Side-chain replacements in a minibinder to a bacterial Aha1-like domain

The target is a bacterial Activator of Hsp90 ATPase homologue 1/2-like C-terminal domain-containing protein.

Target sequence: MAEHAARHQVCVRHTIGAPAAEVFDAWLDANLLAQWMKTRAFTHATAECDAREGGAFEIVMHAPDGAIHHSGQYLTIDRPHKLVFTWRSPATGQRDSLVTVEFFGHAGSTEVVVTHRQLPGQTYESHIDGWGDVLILLAQLLPH

Starting binder, 74 residues: MEEPLERIESRYEFAIMMYNQNKKKDPNSKKVKDYKKMIKELKKLIKEFKKNPSEEKVKKFKEIKEKYKHLLNI

Folding the sequences together gives this model.
């Protein structure tokens, strides 16, 4: 039986073949974000970020049938261990939600754990798949 | 890991939310038509799953998600 928190949060993990600092930095670099921060629904992304605690970001995912805006604010930037930011999009019901990303380095690889909280209950299954897509693209971007 | 029916129901409800949002913006768009189709397919699968759960129906859910992968948003 799933806990009640599971309806309002998602946890997705992926191991990336790069050191923790490199993987962490890809979340705060607008040029890198534009390359990997999207699902398979989109052809490309554009990003702007003020990569400091309290700084805002915008990520726009583009497809032939339109663009989807994602926005938020960095709350914690603890390089290279932990990143916390808010996340708002049509897929969150246009409501602020909370994303925590943790980075666990192991022998030149990094396990990335994305925990997305405060999601509307109907959105959790889509965010499991969506963060899965996003992390696969990040892993493809950073192989060494 | 959550039960398969709960995951299917969540995606069904998500598709309804996204349909309603997109319908407000452009009621005649291909995206609105695709959400409507996805909702219909998921509703049918939910009824079939409740009647007789099976691994084949879990596979069908994955096929529906792949068919409509262009609708996956975060």

All structures and outcomes here come from computational prediction, not from an assay.

1. What E6Q/R11M/K31E/L71A is predicted to do to binding is weaken it greatly, leaving no reliable pose. In the starting binder, R11 on helix 1 forms salt bridges with target E125 and D129, and K31 on helix 2 with target D65. Losing these charge pairs is a plausible cause, though no replacement is isolated.

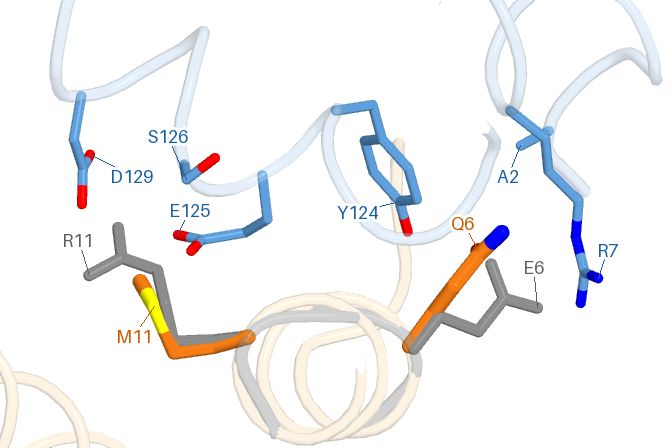
R11M and E6Q overlaid on the parent's pose near target Y124, E125 and D129, with old side chains gray, new ones orange and target residues blue. Each close-up shows one of several predicted models, with close polar atoms joined by dashes; the text follows the consensus of the predictions, so the two can differ.

2. E2V has a strongly unfavorable predicted effect, and the complex becomes uncertain. E2, at the start of helix 1, only grazes target Y124, so its contacts do not explain the loss.

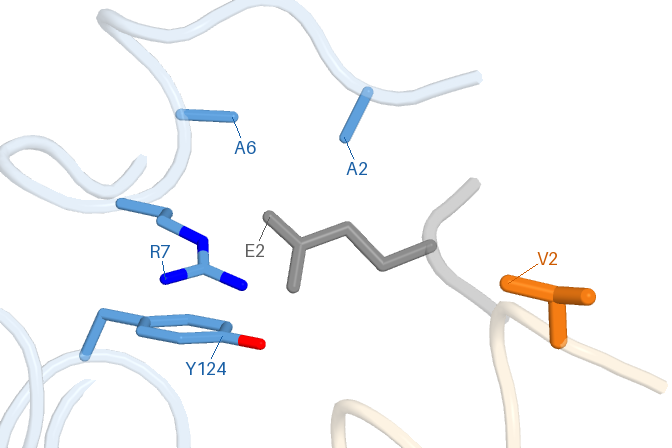
E2V overlaid on the parent's pose near target R7 and Y124.

3. The I74H mutant is classed as sharply reducing predicted affinity, with no dependable pose. The binder's terminal I74 nestles among target T39, M61, W87, H127, G130 and W131. A polar imidazole probably suits this largely hydrophobic pocket poorly.

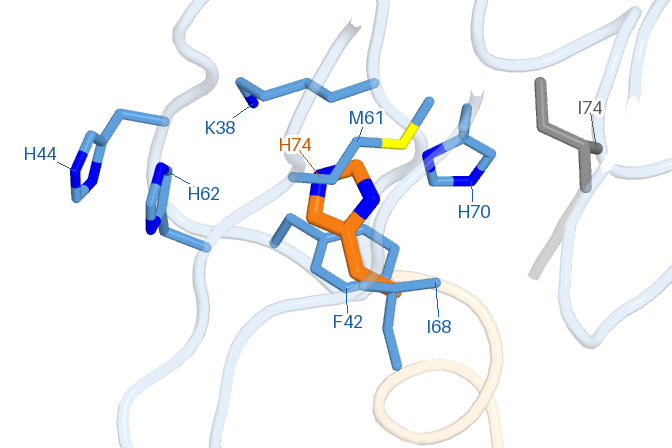
I74H overlaid on the parent's pose near target F42, M61 and H70.

4. What E2P/R7E/M17Y/K69Q does to modelled binding is weaken it severely; no placement is trustworthy. R7E puts an acid where the binder paired with target E125 and D129, inviting repulsion. M17Y also alters a contact with target A91, G93 and T123, so the cause remains open.

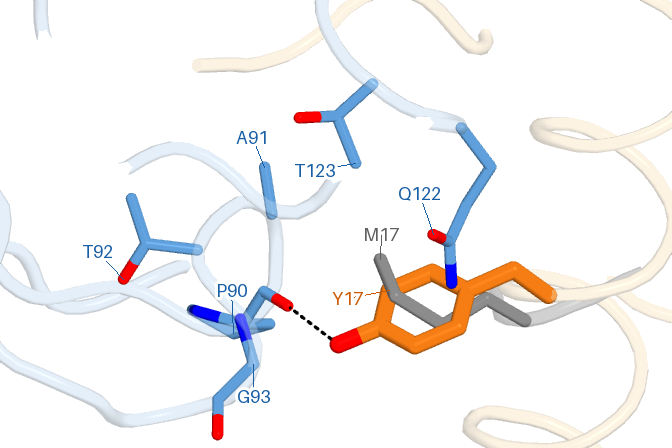
M17Y with target A91, G93 and T123.

5. For R11Q/F14Y/L72F/I74L, the computed effect is highly unfavorable. Y14 keeps the contacts of F14, but Q11 forms neither salt bridge, F72 loses the packing of L72 in the terminal loop, and L74 no longer reaches target M61. Any of these losses could contribute.

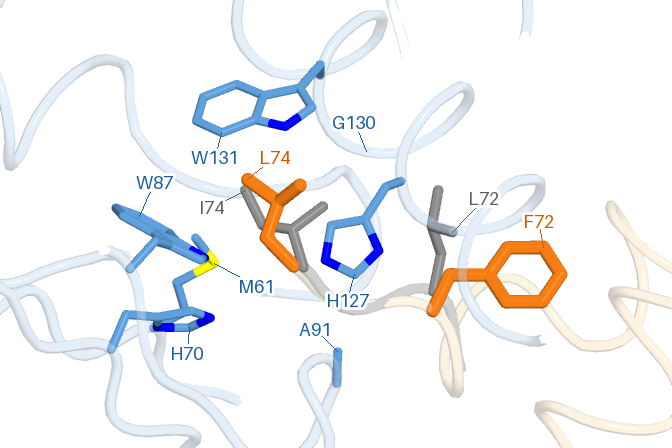
I74L and L72F with target M61, W87 and W131.

6. L72N is classed as neutral for predicted affinity and is not kept. Asparagine retains the backbone hydrogen bond to target T39 and trades leucine's packing for a hydrogen bond to target D133, apparently an even exchange.

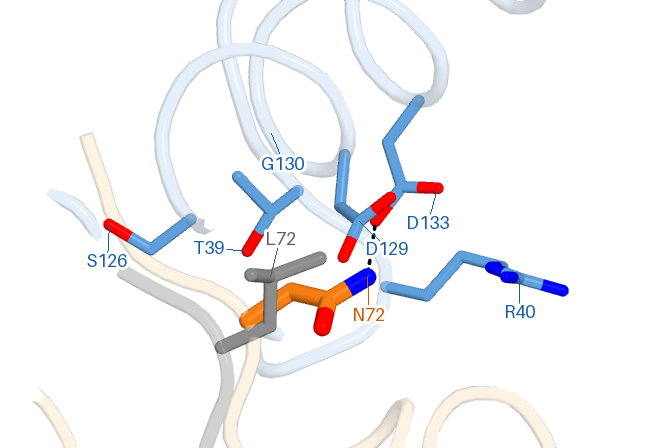
L72N with target T39, D129 and D133.

7. What K65R is expected to do to binding is weaken it greatly, and the pose becomes unreliable. K65 on helix 3 bridges target E125 and D129. Arginine preserves the charge, so lysine's size or geometry may matter as well.

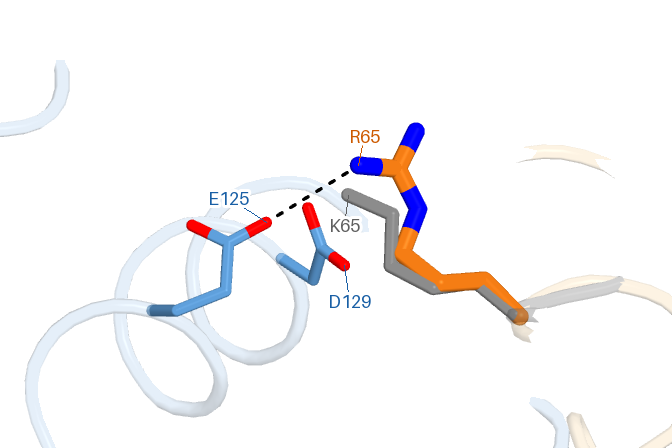
K65R with target E125 and D129.

8. E6D has a favorable predicted effect and becomes the parent sequence. E6 on helix 1 scarcely meets target Y124, whereas D6 hydrogen-bonds to it through the backbone. The shorter acid may let the helix settle against the target.

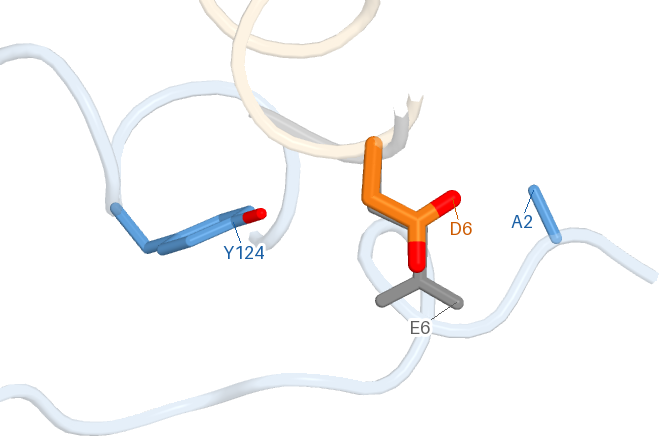
E6D with target A2 and Y124.

9. The R7Y/F61Y/E66V/L72N mutant falls in the class of much lower predicted affinity. Y7 cannot form salt bridges with target E125 and D129, V66 gives up the one with target R40, and Y61 only brushes target E125. L72N was tolerated alone in the earlier parent, which points toward the other replacements.

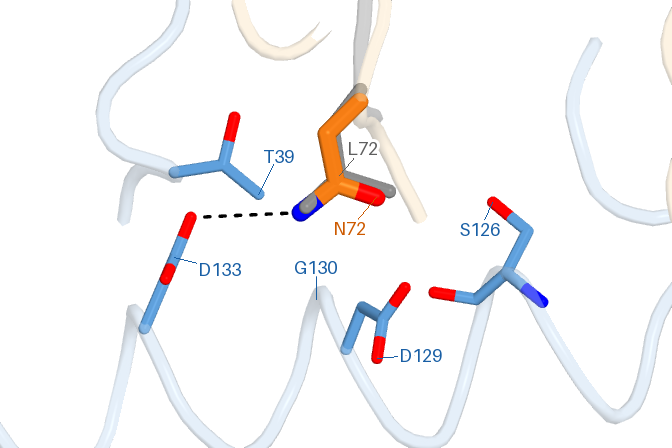
L72N with target T39, S126 and D133.

10. What K69V does to predicted binding is strengthen it, and the mutant becomes the parent sequence. K69 on helix 3 held a positive charge beside target R40. Valine still packs there, presumably preserving the contact while removing the repulsion.

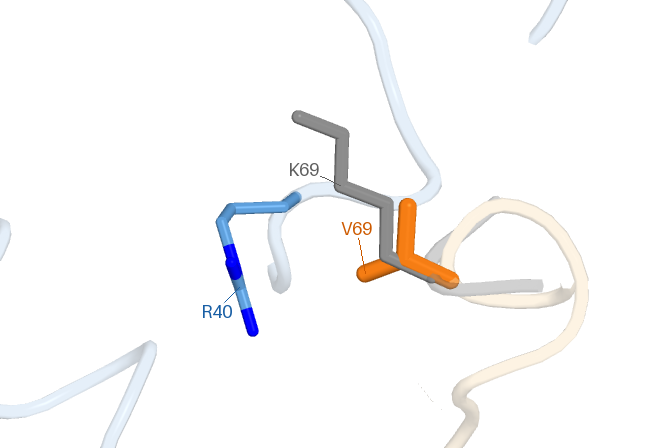
K69V with target R40.

11. The modelled effect of L72Q is neutral, and the parent sequence stands. Glutamine keeps its contacts with target T39 and exchanges packing on target D129 and G130 for hydrogen bonds to target S126. Again an amide substitutes adequately for leucine.

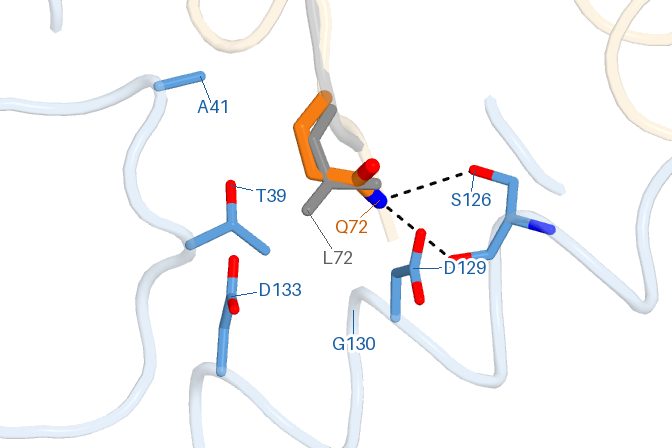
L72Q with target T39, S126 and D129.

12. R7W is classed as strongly affinity-reducing in the prediction. Tryptophan still lies against target E125 but loses the salt bridge to it and the contact with target Y124. Aromatic bulk seems a poor substitute for charge here.

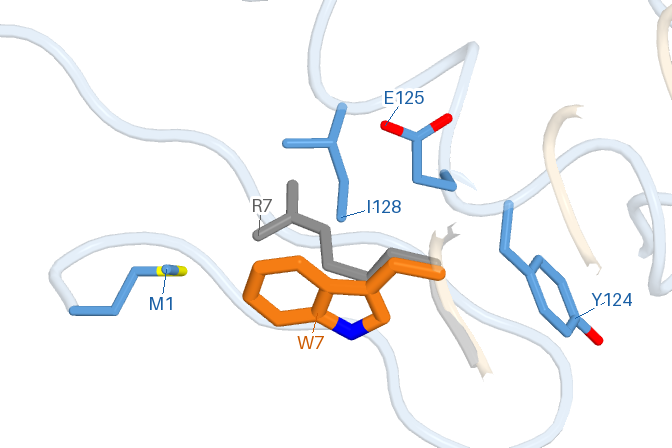
R7W with target Y124 and E125.

13. What R7L/R11K/F61I/K65E is computed to do to binding is weaken it drastically, with no credible pose. All four positions contact target E125. R7L removes a positive charge and K65E reverses another, probably spoiling the match to this acidic patch, although their shares are unknown.

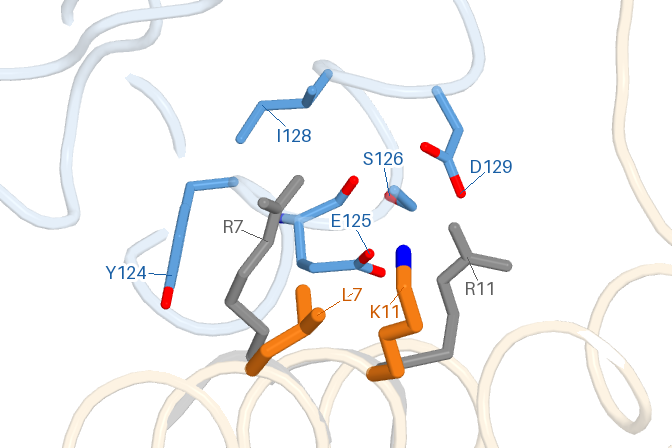
R7L and R11K overlaid on the parent's pose near target E125 and D129.

14. S10N has a neutral predicted effect and is set aside. On helix 1, serine hydrogen-bonds to the backbone of target Q122 and E125, while asparagine reaches that of target G121, Y124 and E125. Either small polar residue appears to satisfy this exposed backbone.

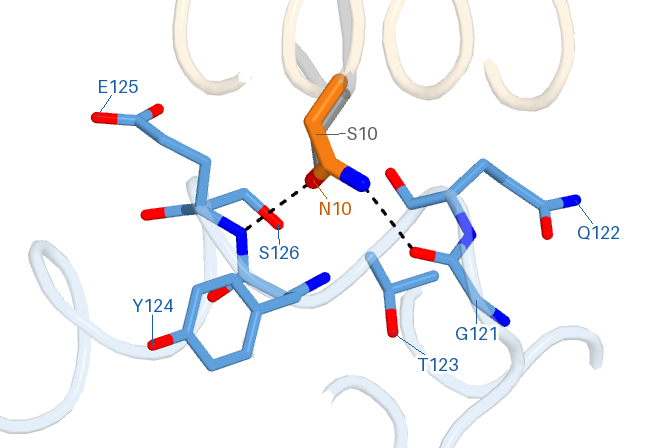
S10N with target residues G121 to S126.

15. The N73V mutant is classed as affinity-neutral in the model. Valine gives the terminal loop hydrophobic contacts with target F42 and A91, which asparagine hardly touched. These bring no clear gain, and the parent sequence stays.

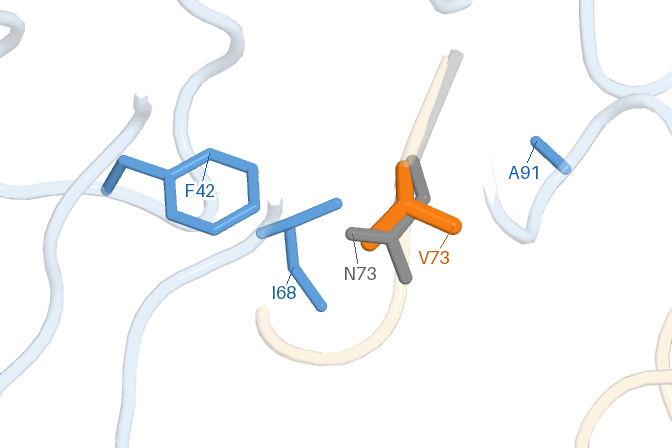
N73V with target F42, I68 and A91.

16. What K31Y does to predicted binding is leave it about as it is, so the replacement is not kept. In this parent, K31 only skims target D65 and I68. Tyrosine rests against target D65, at what seems a peripheral site.

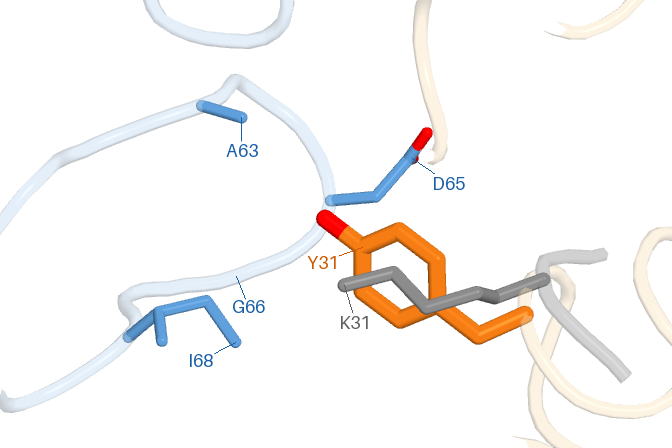
K31Y with target D65 and I68.

17. For K65M, the expected effect is very unfavorable, and the binder cannot be placed with confidence. Methionine resembles lysine in shape but cannot pair with target E125 and D129. Taken with K65R, this suggests that the site needs both lysine's charge and its form.

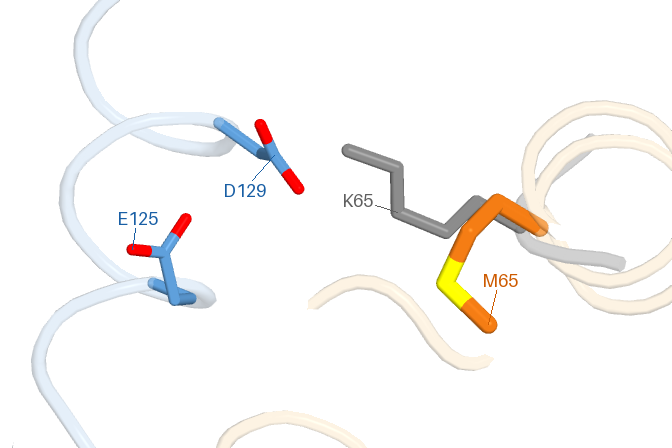
K65M with target E125 and D129.

18. The M1Y/S10N/L72Q/N73V mutant is classed as enhancing predicted affinity and becomes the parent sequence. N10 and Q72 form the hydrogen bonds seen before, and V73 again meets target F42 and A91, although I74 loses its packing on target W87 and H127. Y1, like M1, makes no lasting contact. The other three replacements were each neutral alone, so small gains may add up, but a role for M1Y cannot be excluded.

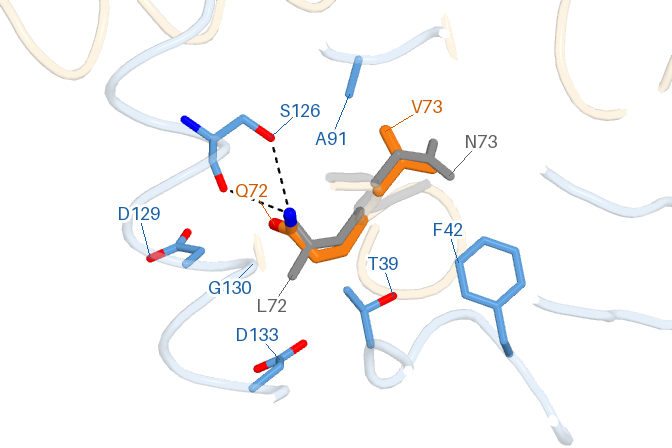
L72Q and N73V with target T39, F42, A91 and S126.

19. What H70S is predicted to do to binding is leave it essentially unchanged, and the parent sequence is retained. Both side chains, on helix 3, make only glancing contact with target A41, so there is probably little to gain or lose.

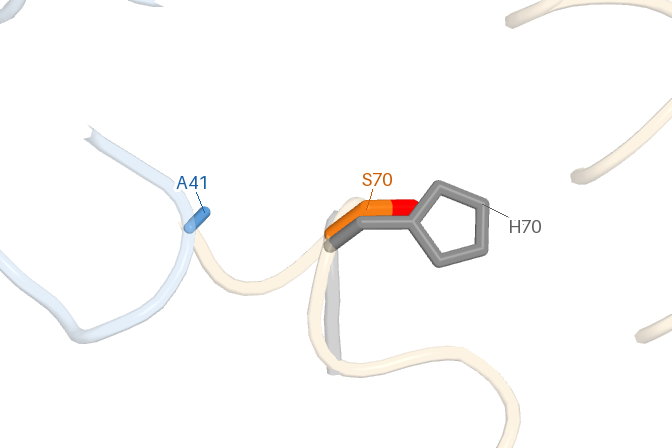
H70S with target A41.

The best design is the mutant of step 18, which carries M1Y/E6D/S10N/K69V/L72Q/N73V. Its modelled interface is confident, and its predicted binding is far better than that of the starting binder.

Final sequence: YEEPLDRIENRYEFAIMMYNQNKKKDPNSKKVKDYKKMIKELKKLIKEFKKNPSEEKVKKFKEIKEKYVHLQVI

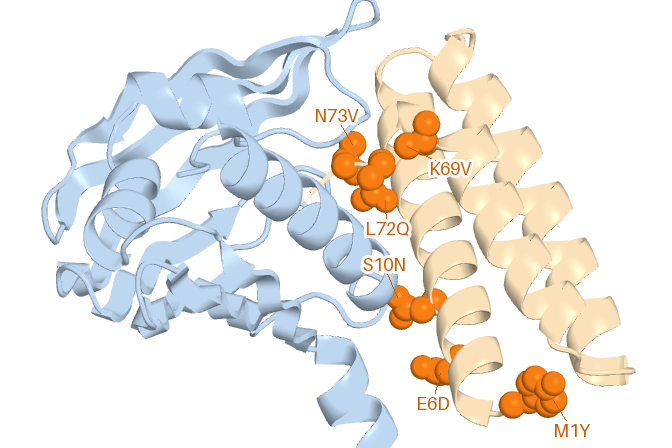
The final complex, with the target pale blue, the binder pale orange and side chains that differ from the start as orange spheres.

The predictions favor positive charge facing target E125 and D129, supplied by binder R7, R11 and K65. The evidence is most direct for R7 and for K65, where even arginine does not substitute. Beside target R40 they favor uncharged V69 over lysine, with binder E66 providing a salt bridge.

At the binder's C terminus, they favor isoleucine at 74, set against target M61 and W131 and hydrogen-bonded through its backbone to target W87 and S89. Position 72 accepts leucine or an amide, and 73 accepts valine. Along helix 1, they favor the short acid D6 near target Y124 and a small hydrogen-bonding residue at 10. Binder F14, M17 and M18 provide hydrophobic cover around target P90, A91 and T123, though none is tested alone.

The changes to avoid are loss or reversal of positive charge at the acidic patch, lysine beside target R40, histidine at binder position 74 and, for reasons the contacts do not reveal, valine at binder position 2.